# Changing a minibinder against a peptidase C1A protein

Our target is a peptidase C1A papain C-terminal domain-containing protein from Autobranchia.

Target sequence: MHDCCAKTPIASNHIFQCVLDIGGLCSTGDYPRSTSVCKNSTCQAVATVNGGKQVPTGDETAMKAAVYTTPVFALVDASHPSFQLYRAGTYIEPRCSSSMLDHALQVVGYGSASGVDYWICKNSWGVNWGMQGYIYIARNKGNMCGIASFTLYHV

Starting binder sequence: NIEELIEEMEEYVEEIRERIRRGSPNARRLSVLARRIEELIEELREALEELEEDEDDEEIKEEIFDIIISILIFLYAAKKIAEDEDRQ

Computed backbone of the complex, before any changes:
């Protein structure tokens, strides 16, 4: 029942302690009996933010290996209007920053089509944005929008 | 005790802002992170108000959880920058 930060108190770095408490419960493999709120996806997200791994900055080859095994949170530069207006296809924005990261995506896969490599990313703006809530971001194209600049994943 | 969690998040944002004011070499990156966290905290407050109006709304519960996880990712990123600066 400690699973969704229902317990208090929390000290000056309490946010991370709450995440640690949930992570501990998930590690025992007994979380389904502990609470109605902590599902498998919740445990994965909590474990990731509590002590996840990062790929080396900009290393899209290492990122591909990580995404093969598990979804990866990635921070990106989503500040350009082309991102908000995205509908379909592989997103390439020449003005994207690889360091001024203002948005979180979950990278769930990758692919290639017609000689273009891409990351399959889930956005949080609902199913009416992009491709049913997803965006393809160019992969192996110079760390597009900083997709490999700050990553978190857990195995 | 969500209100206490929000206060802790706001305290950490103030620590980020103070580091910027002291001349962090990463002030621009930290500024972007702080602004996003502040915006997400406001979205969290709005979603919590919606939940109070319909306590069984599972869609809003999922939204709240996603907002909290996003805030934690941004806080983690800011913490890593701060730790790297402190080592130098």
């Amino acid at each position: 029942m400690h699973d969704c930060c229902a317990k208090t108190p929390i000290a000056s770095n309490h946010i991370f302690q709450c995440v640690l408490d949930i992570g501990g419960l998930c590690s025992t493999g007994d979380y389904p009996r502990s609470t109605s709120v902590c599902k498998n996806s919740t445990c994965q997200a909590v474990a990731t933010v509590n002590g996840g791994k990062q790929v080396p900055t900009g290393d899209e080859t290492a990122m591909k290996a990580a995404v093969y095994t598990t979804p990866v949170f990635a921070l990106v530069d989503a500040s350009h209007p082309s991102f908000q207006l995205y509908r379909a296809g592989t997103y390439i924005e020449p003005r994207c920053s690889s360091s001024m990261l203002d948005h979180a995506l979950q990278v769930v896969g990758y692919g290639s089509a017609s000689g273009v490599d891409y990351w399959i990313c889930k956005n949080s703006w609902g199913v009416n944005w992009g491709m049913q809530g997803y965006i393809y971001i160019a992969r192996n194209k110079g760390n597009m929008c900083g997709i490999a600049s700050f990553t978190l994943y857990h195995v | 005790n969500i209100e206490e969690l929000i206060e802790e998040m706001e305290e950490y944002v103030e620590e980020i802002r103070e580091r910027i004011r002291r001349g962090s070499p990463n002030a621009r990156r930290l500024s972007v992170l702080a602004r996003r966290i502040e915006e997400l905290i406001e979205e969290l407050r709005e979603a919590l108000e919606e939940l109070e109006e319909d306590e069984d709304d599972e869609e809003i519960k999922e939204e709240i959880f996603d907002i909290i996880i996003s805030i934690l990712i941004f806080l983690y990123a800011a913490k890593k920058i701060a730790e790297d600066e402190d080592r130098q």

Every structure and binding effect we discuss is inferred by computation, and none is measured.

## Arg29→Lys

For binding to the target, Arg29→Lys is predicted to be detrimental. Arg29, on the binder's second helix, rests against the target's loop residue Met100. Lysine only grazes that residue and its neighbour Ser99, and the binder shifts. Both side chains are positive, so arginine's broad, flat tip probably offers something beyond charge. The starting design remains the running best.

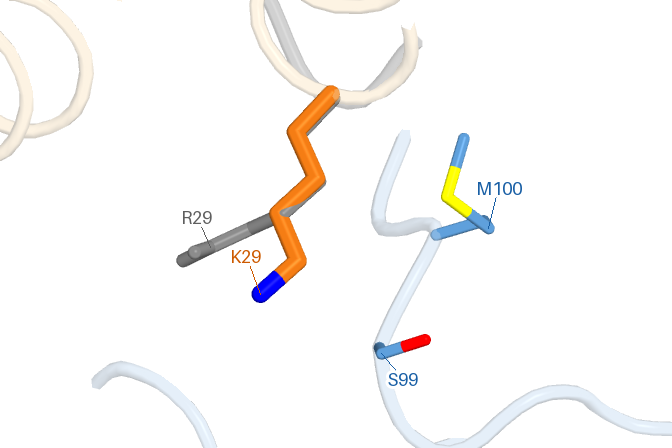
Arg29→Lys beside target Ser99 and Met100, with the old side chain gray, the new one orange and target residues blue. The close-ups each come from a single predicted structure, whose polar contacts are dashed; the discussion ignores those that don't recur across predictions.

## Glu8→Val and Phe74→Ile

In the predictions, Glu8→Val with Phe74→Ile seems to hurt badly. On the first helix, position 8 trades target His14 and Ile15 for Ile22. On the third, Phe74 lies against target Leu75, Asp102, His103 and Ala104, whereas isoleucine merely brushes Leu75. The binder moves and finds other contacts, including a hydrogen bond to target His103. Losing the ring is a plausible cause, but we cannot separate the changes.

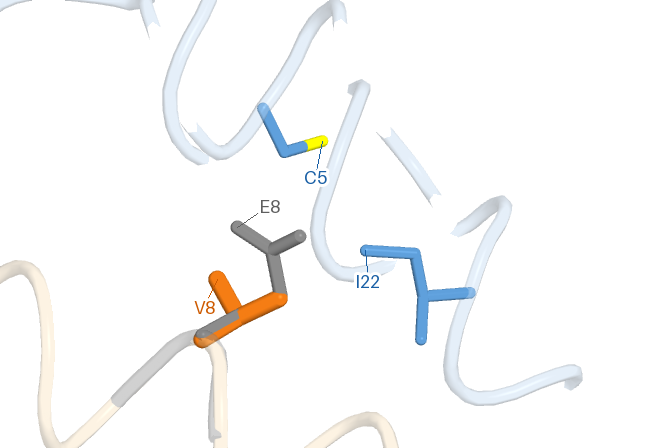
Glu8→Val near target Cys5 and Ile22, with the old binder laid onto the new pose.

## Arg29→Ser and Leu33→Ala

Arg29→Ser with Leu33→Ala weakens predicted binding. Serine scarcely reaches target Ser99 and Met100, while alanine, a helical turn along, loses leucine's light touch on target Leu75 and Leu101. The shorter side chains may leave the second helix poorly supported, and the contacts the shifted binder gains elsewhere do not compensate.

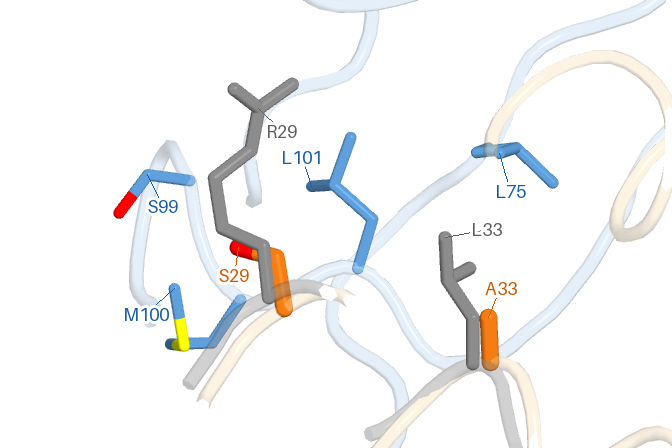
Arg29→Ser and Leu33→Ala with target Leu75, Ser99, Met100 and Leu101.

## Asn1→Gly

Introduced into this binder, Asn1→Gly is a large setback for computed binding. The terminal asparagine has no lasting contact with the target, and glycine only skims target Ile22. The binder does move, but these contacts don't explain such a loss.

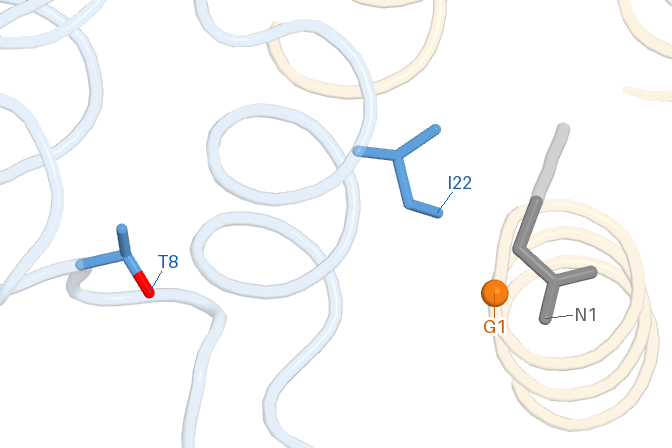
Asn1→Gly with target Thr8 and Ile22.

## Arg29→Gln and Ile73→Ala

For modelled binding, Arg29→Gln with Ile73→Ala is strongly detrimental. Glutamine stays against target Met100 and adds a hydrogen bond to the backbone of target Leu101. Alanine, however, abandons the hydrophobic patch that isoleucine covers: target Val49, Phe73 and Leu75. The binder shifts, and its Phe65 leaves target Thr42. We can suspect the uncovered patch, though glutamine may share the blame.

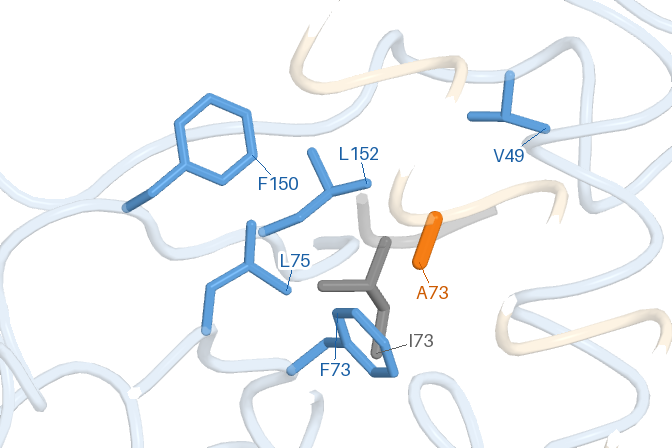
Ile73→Ala among target Val49, Phe73, Leu75, Phe150 and Leu152.

## Lys61→Ile and Lys80→Gln

Lys61→Ile with Lys80→Gln seems to help predicted binding, and we carry both into a new running best. Both sit on the third helix. Position 61 has no stable target contact before or after, and position 80 stays lightly against target Gln54 and Phe150. Elsewhere, binder Arg29 settles against target Ser99. Removing positive charge might matter, but the local contacts offer no clear explanation.

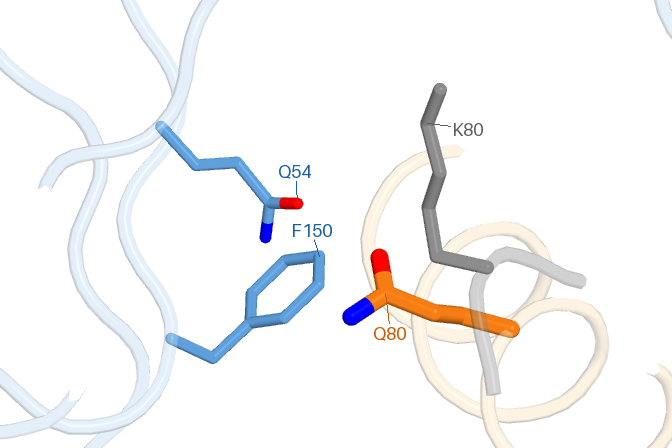
Lys80→Gln beside target Gln54 and Phe150.

## Ala77→His

Ala77→His has essentially no effect on predicted binding. Alanine, on the third helix, meets target Phe150; histidine keeps that contact and reaches target Leu75. Binder Glu58 also gains a hydrogen bond to target Ser36. So there appears to be room for a ring, yet added contacts need not mean an improvement. We keep alanine.

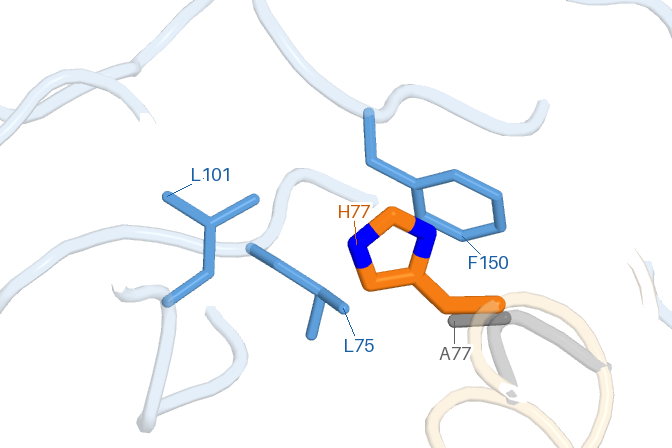
Ala77→His with target Leu75, Leu101 and Phe150.

## Glu4→Arg and Glu7→Ile

Introduced together, Glu4→Arg and Glu7→Ile are neutral for computed binding. Neither first-helix position engages the target, before or after, which may be why a sizeable change in charge is tolerated. Binder Tyr12 loses its contact with target Ile15 at no evident cost. The running best stands.

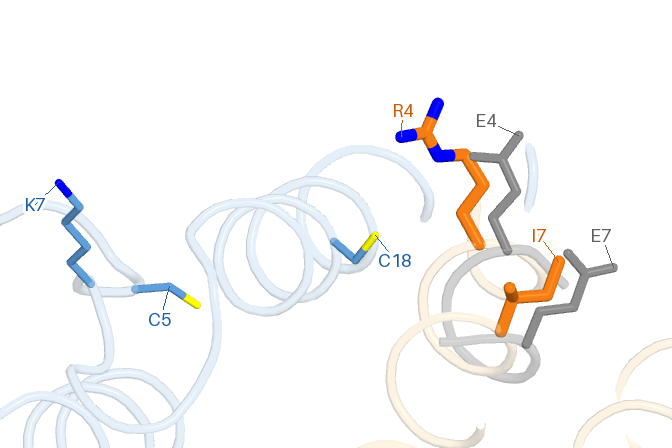
Glu4→Arg and Glu7→Ile with target Cys5, Lys7 and Cys18.

## Glu4→Ile

For binding to the target, Glu4→Ile is predicted to be neutral. Glutamate makes no steady contact, and isoleucine just brushes target Cys18. A hydrophobic side chain generally pays off when buried, and this one probably stays too exposed. We leave it behind.

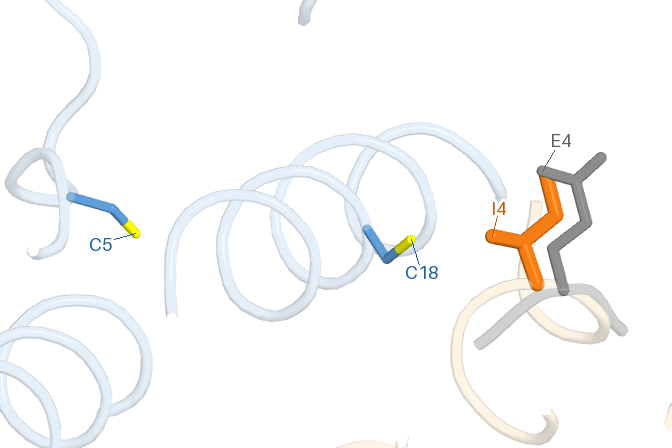
Glu4→Ile with target Cys5 and Cys18.

## Glu7→Gly and Leu33→Arg

Glu7→Gly with Leu33→Arg seems to hurt modelled binding severely. This variant cannot be placed reliably, so we have no new contacts to read. In the running best, Glu7 is free of the target, while Leu33 lightly touches target Leu75 and Leu101. Arginine could put a charge beside those leucines, and glycine could loosen the first helix; either might be responsible.

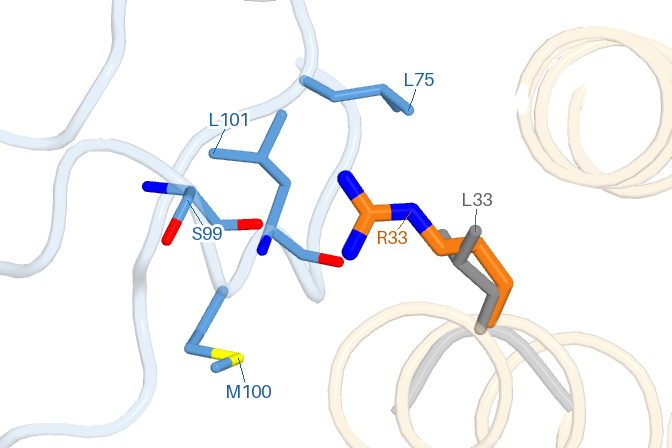
Leu33→Arg near target Leu75, Ser99, Met100 and Leu101, with the variant laid onto the earlier design's pose.

## Ala77→Ile

Ala77→Ile greatly weakens predicted binding. Alanine sits against target Phe150, but with isoleucine no trustworthy arrangement emerges. Remember that histidine is tolerated here, so size alone is an unlikely cause. Isoleucine branches right beside the backbone, and we might infer that it crowds a spot where the helix runs close to the target.

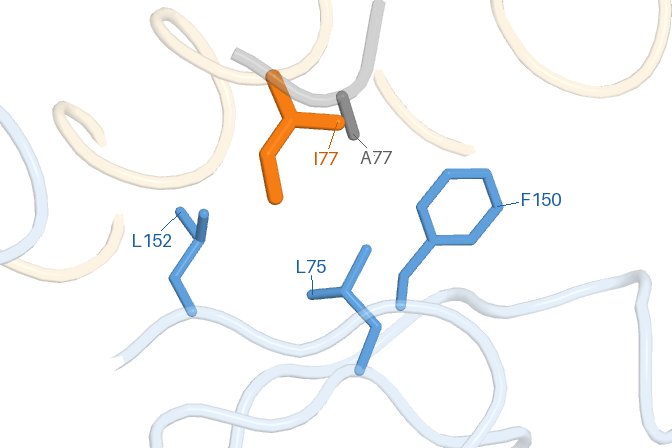
Ala77→Ile with target Leu75, Phe150 and Leu152.

## Glu62→Gln and Leu72→Ile

Introduced into the third helix, Glu62→Gln and Leu72→Ile are together neutral for predicted binding. Glutamine gives up a salt bridge to target Lys39 and only grazes target Thr42. At position 72, isoleucine keeps target Ile15 and Val49 but loses Phe16 and Val19. Those lost interactions appear dispensable in this combination. We adopt neither change.

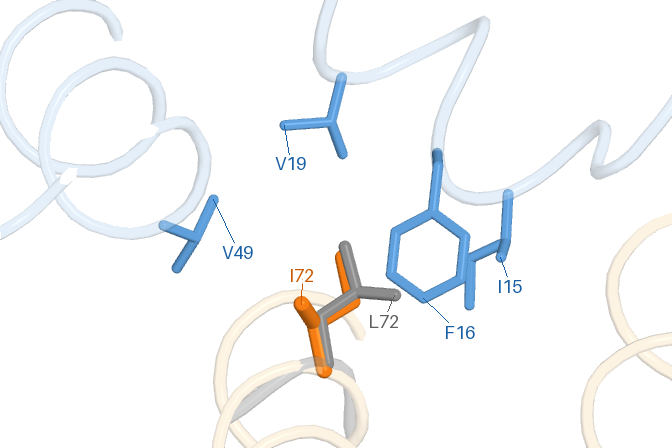
Leu72→Ile among target Ile15, Phe16, Val19 and Val49.

## Ile73→Leu

For computed binding, Ile73→Leu is beneficial, and this variant becomes the running best. Leucine keeps target Val49 and Phe73 while exchanging Leu75 and Phe150 for Leu152. The binder shifts, and its Tyr12 leaves target Ile15. These side chains are the same size, so shape is the likely reason: leucine branches farther out, which may suit both the helix and this hydrophobic surface.

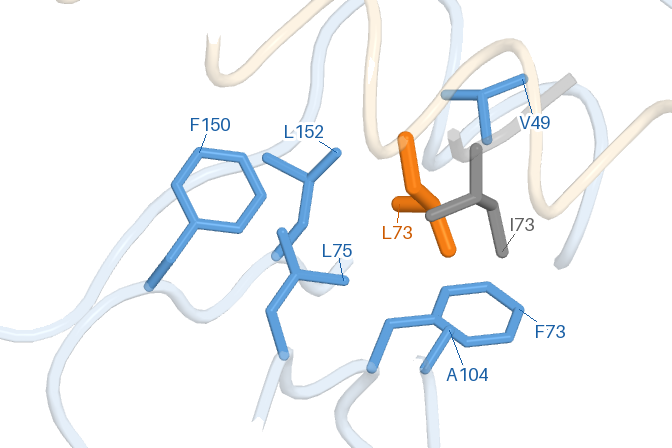
Ile73→Leu among target Val49, Phe73, Leu75, Phe150 and Leu152.

## Tyr76→Met and Ala77→His

Tyr76→Met with Ala77→His seems to help in the predictions, and both join the running best. Methionine keeps tyrosine's contact with target Leu152 but releases Phe150, while histidine extends from target Phe150 to Leu75 and Leu101. As the binder resettles, its Leu5 meets target Ile15 and its Glu8 hydrogen-bonds to the backbone of target His14.

Recall that histidine alone is neutral in the earlier design. Flexible methionine may make room for it or help independently, and binder Leu73 may matter too.

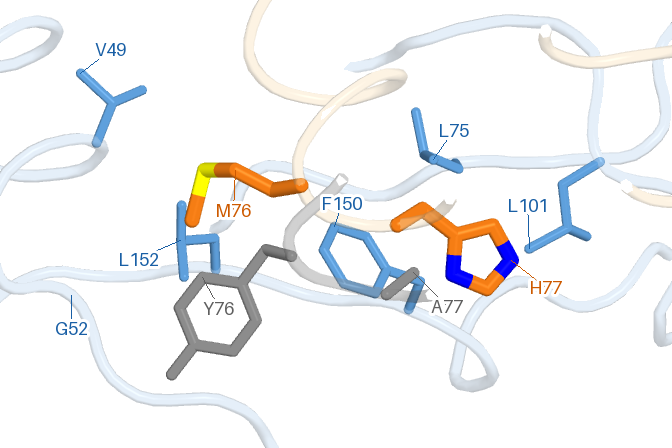
Tyr76→Met and Ala77→His with target Leu75, Leu101, Phe150 and Leu152.

## Tyr12→Lys and Leu48→Val

Tyr12→Lys with Leu48→Val has no appreciable effect on modelled binding. In the running best, Tyr12 is back against target Ile15, and lysine loses that contact. Position 48, on the second helix, stays clear of the target. The binder shifts: its Glu8 loses hydrogen bonds to the target backbone, while its Phe65 and Ile68 reach target Val19 and its Gln80 presses against target Phe150. Gains and losses may cancel, and we keep neither change.

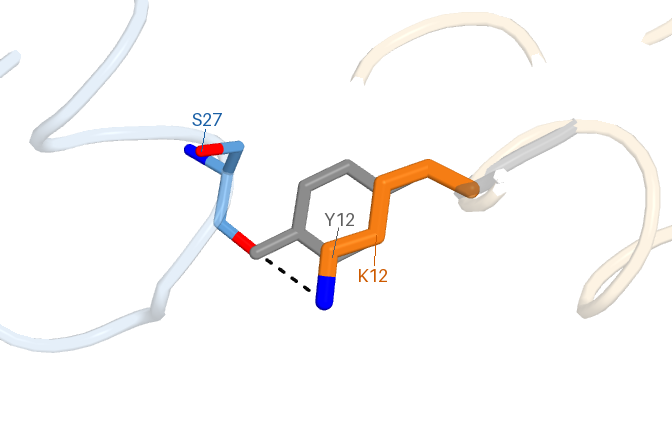
Tyr12→Lys with target Ser27, the old binder laid onto the new pose.

## Asn1→Asp

Introduced into this binder, Asn1→Asp is a neutral change for predicted binding. Where asparagine has no stable contact, aspartate skims target Cys5. The binder moves, and its Glu8 loses the hydrogen bond to the backbone of target Ile15, apparently without penalty. The running best stands.

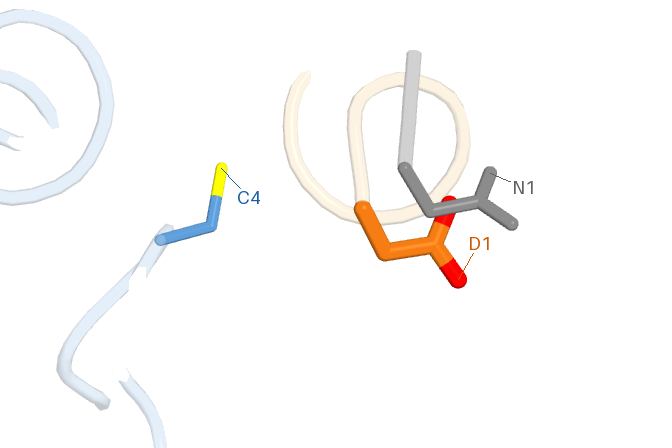
Asn1→Asp with target Cys4.

## Lys61→Ile, Ile73→Leu, Tyr76→Met, Ala77→His and Lys80→Gln together

These changes make up our best design overall. It is predicted to bind far better than the start, with a confidently modelled interface.

Final binder sequence: NIEELIEEMEEYVEEIRERIRRGSPNARRLSVLARRIEELIEELREALEELEEDEDDEEIIEEIFDIIISILLFLMHAKQIAEDEDRQ

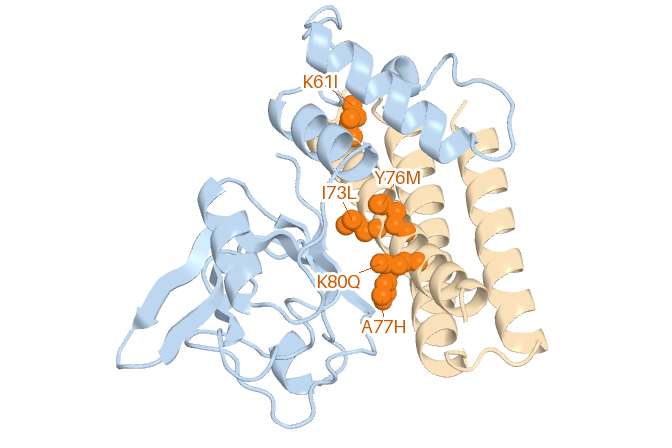
The whole final complex, with the target pale blue, the binder pale orange and side chains that differ from the start as orange spheres.

So what does this target want? The predictions favor a largely hydrophobic face on the binder's third helix. Ile69 and Leu73 cover the patch around target Phe73, aromatic Phe74 meets target Leu75, Asp102 and His103, and the Met76 and His77 pair spans target Leu152, Phe150 and Leu101. Binder Ile61, Phe65 and Leu72 extend that face.

On the second helix, they favor arginine at position 29 against target Ser99 and Met100. Binder Arg28, Val32 and Arg36 also hold this stretch of the target, though no variant tests them. On the first helix, Leu5, Glu8, Met9 and Tyr12 gather around target Ile15, with some of their contacts apparently replaceable.

The predictions argue against isoleucine at binder position 77, lysine at 29 and, for unclear reasons, glycine at 1. From paired changes, and so less certainly, they also discourage shrinking position 73, removing the ring at 74 or putting a charge at 33.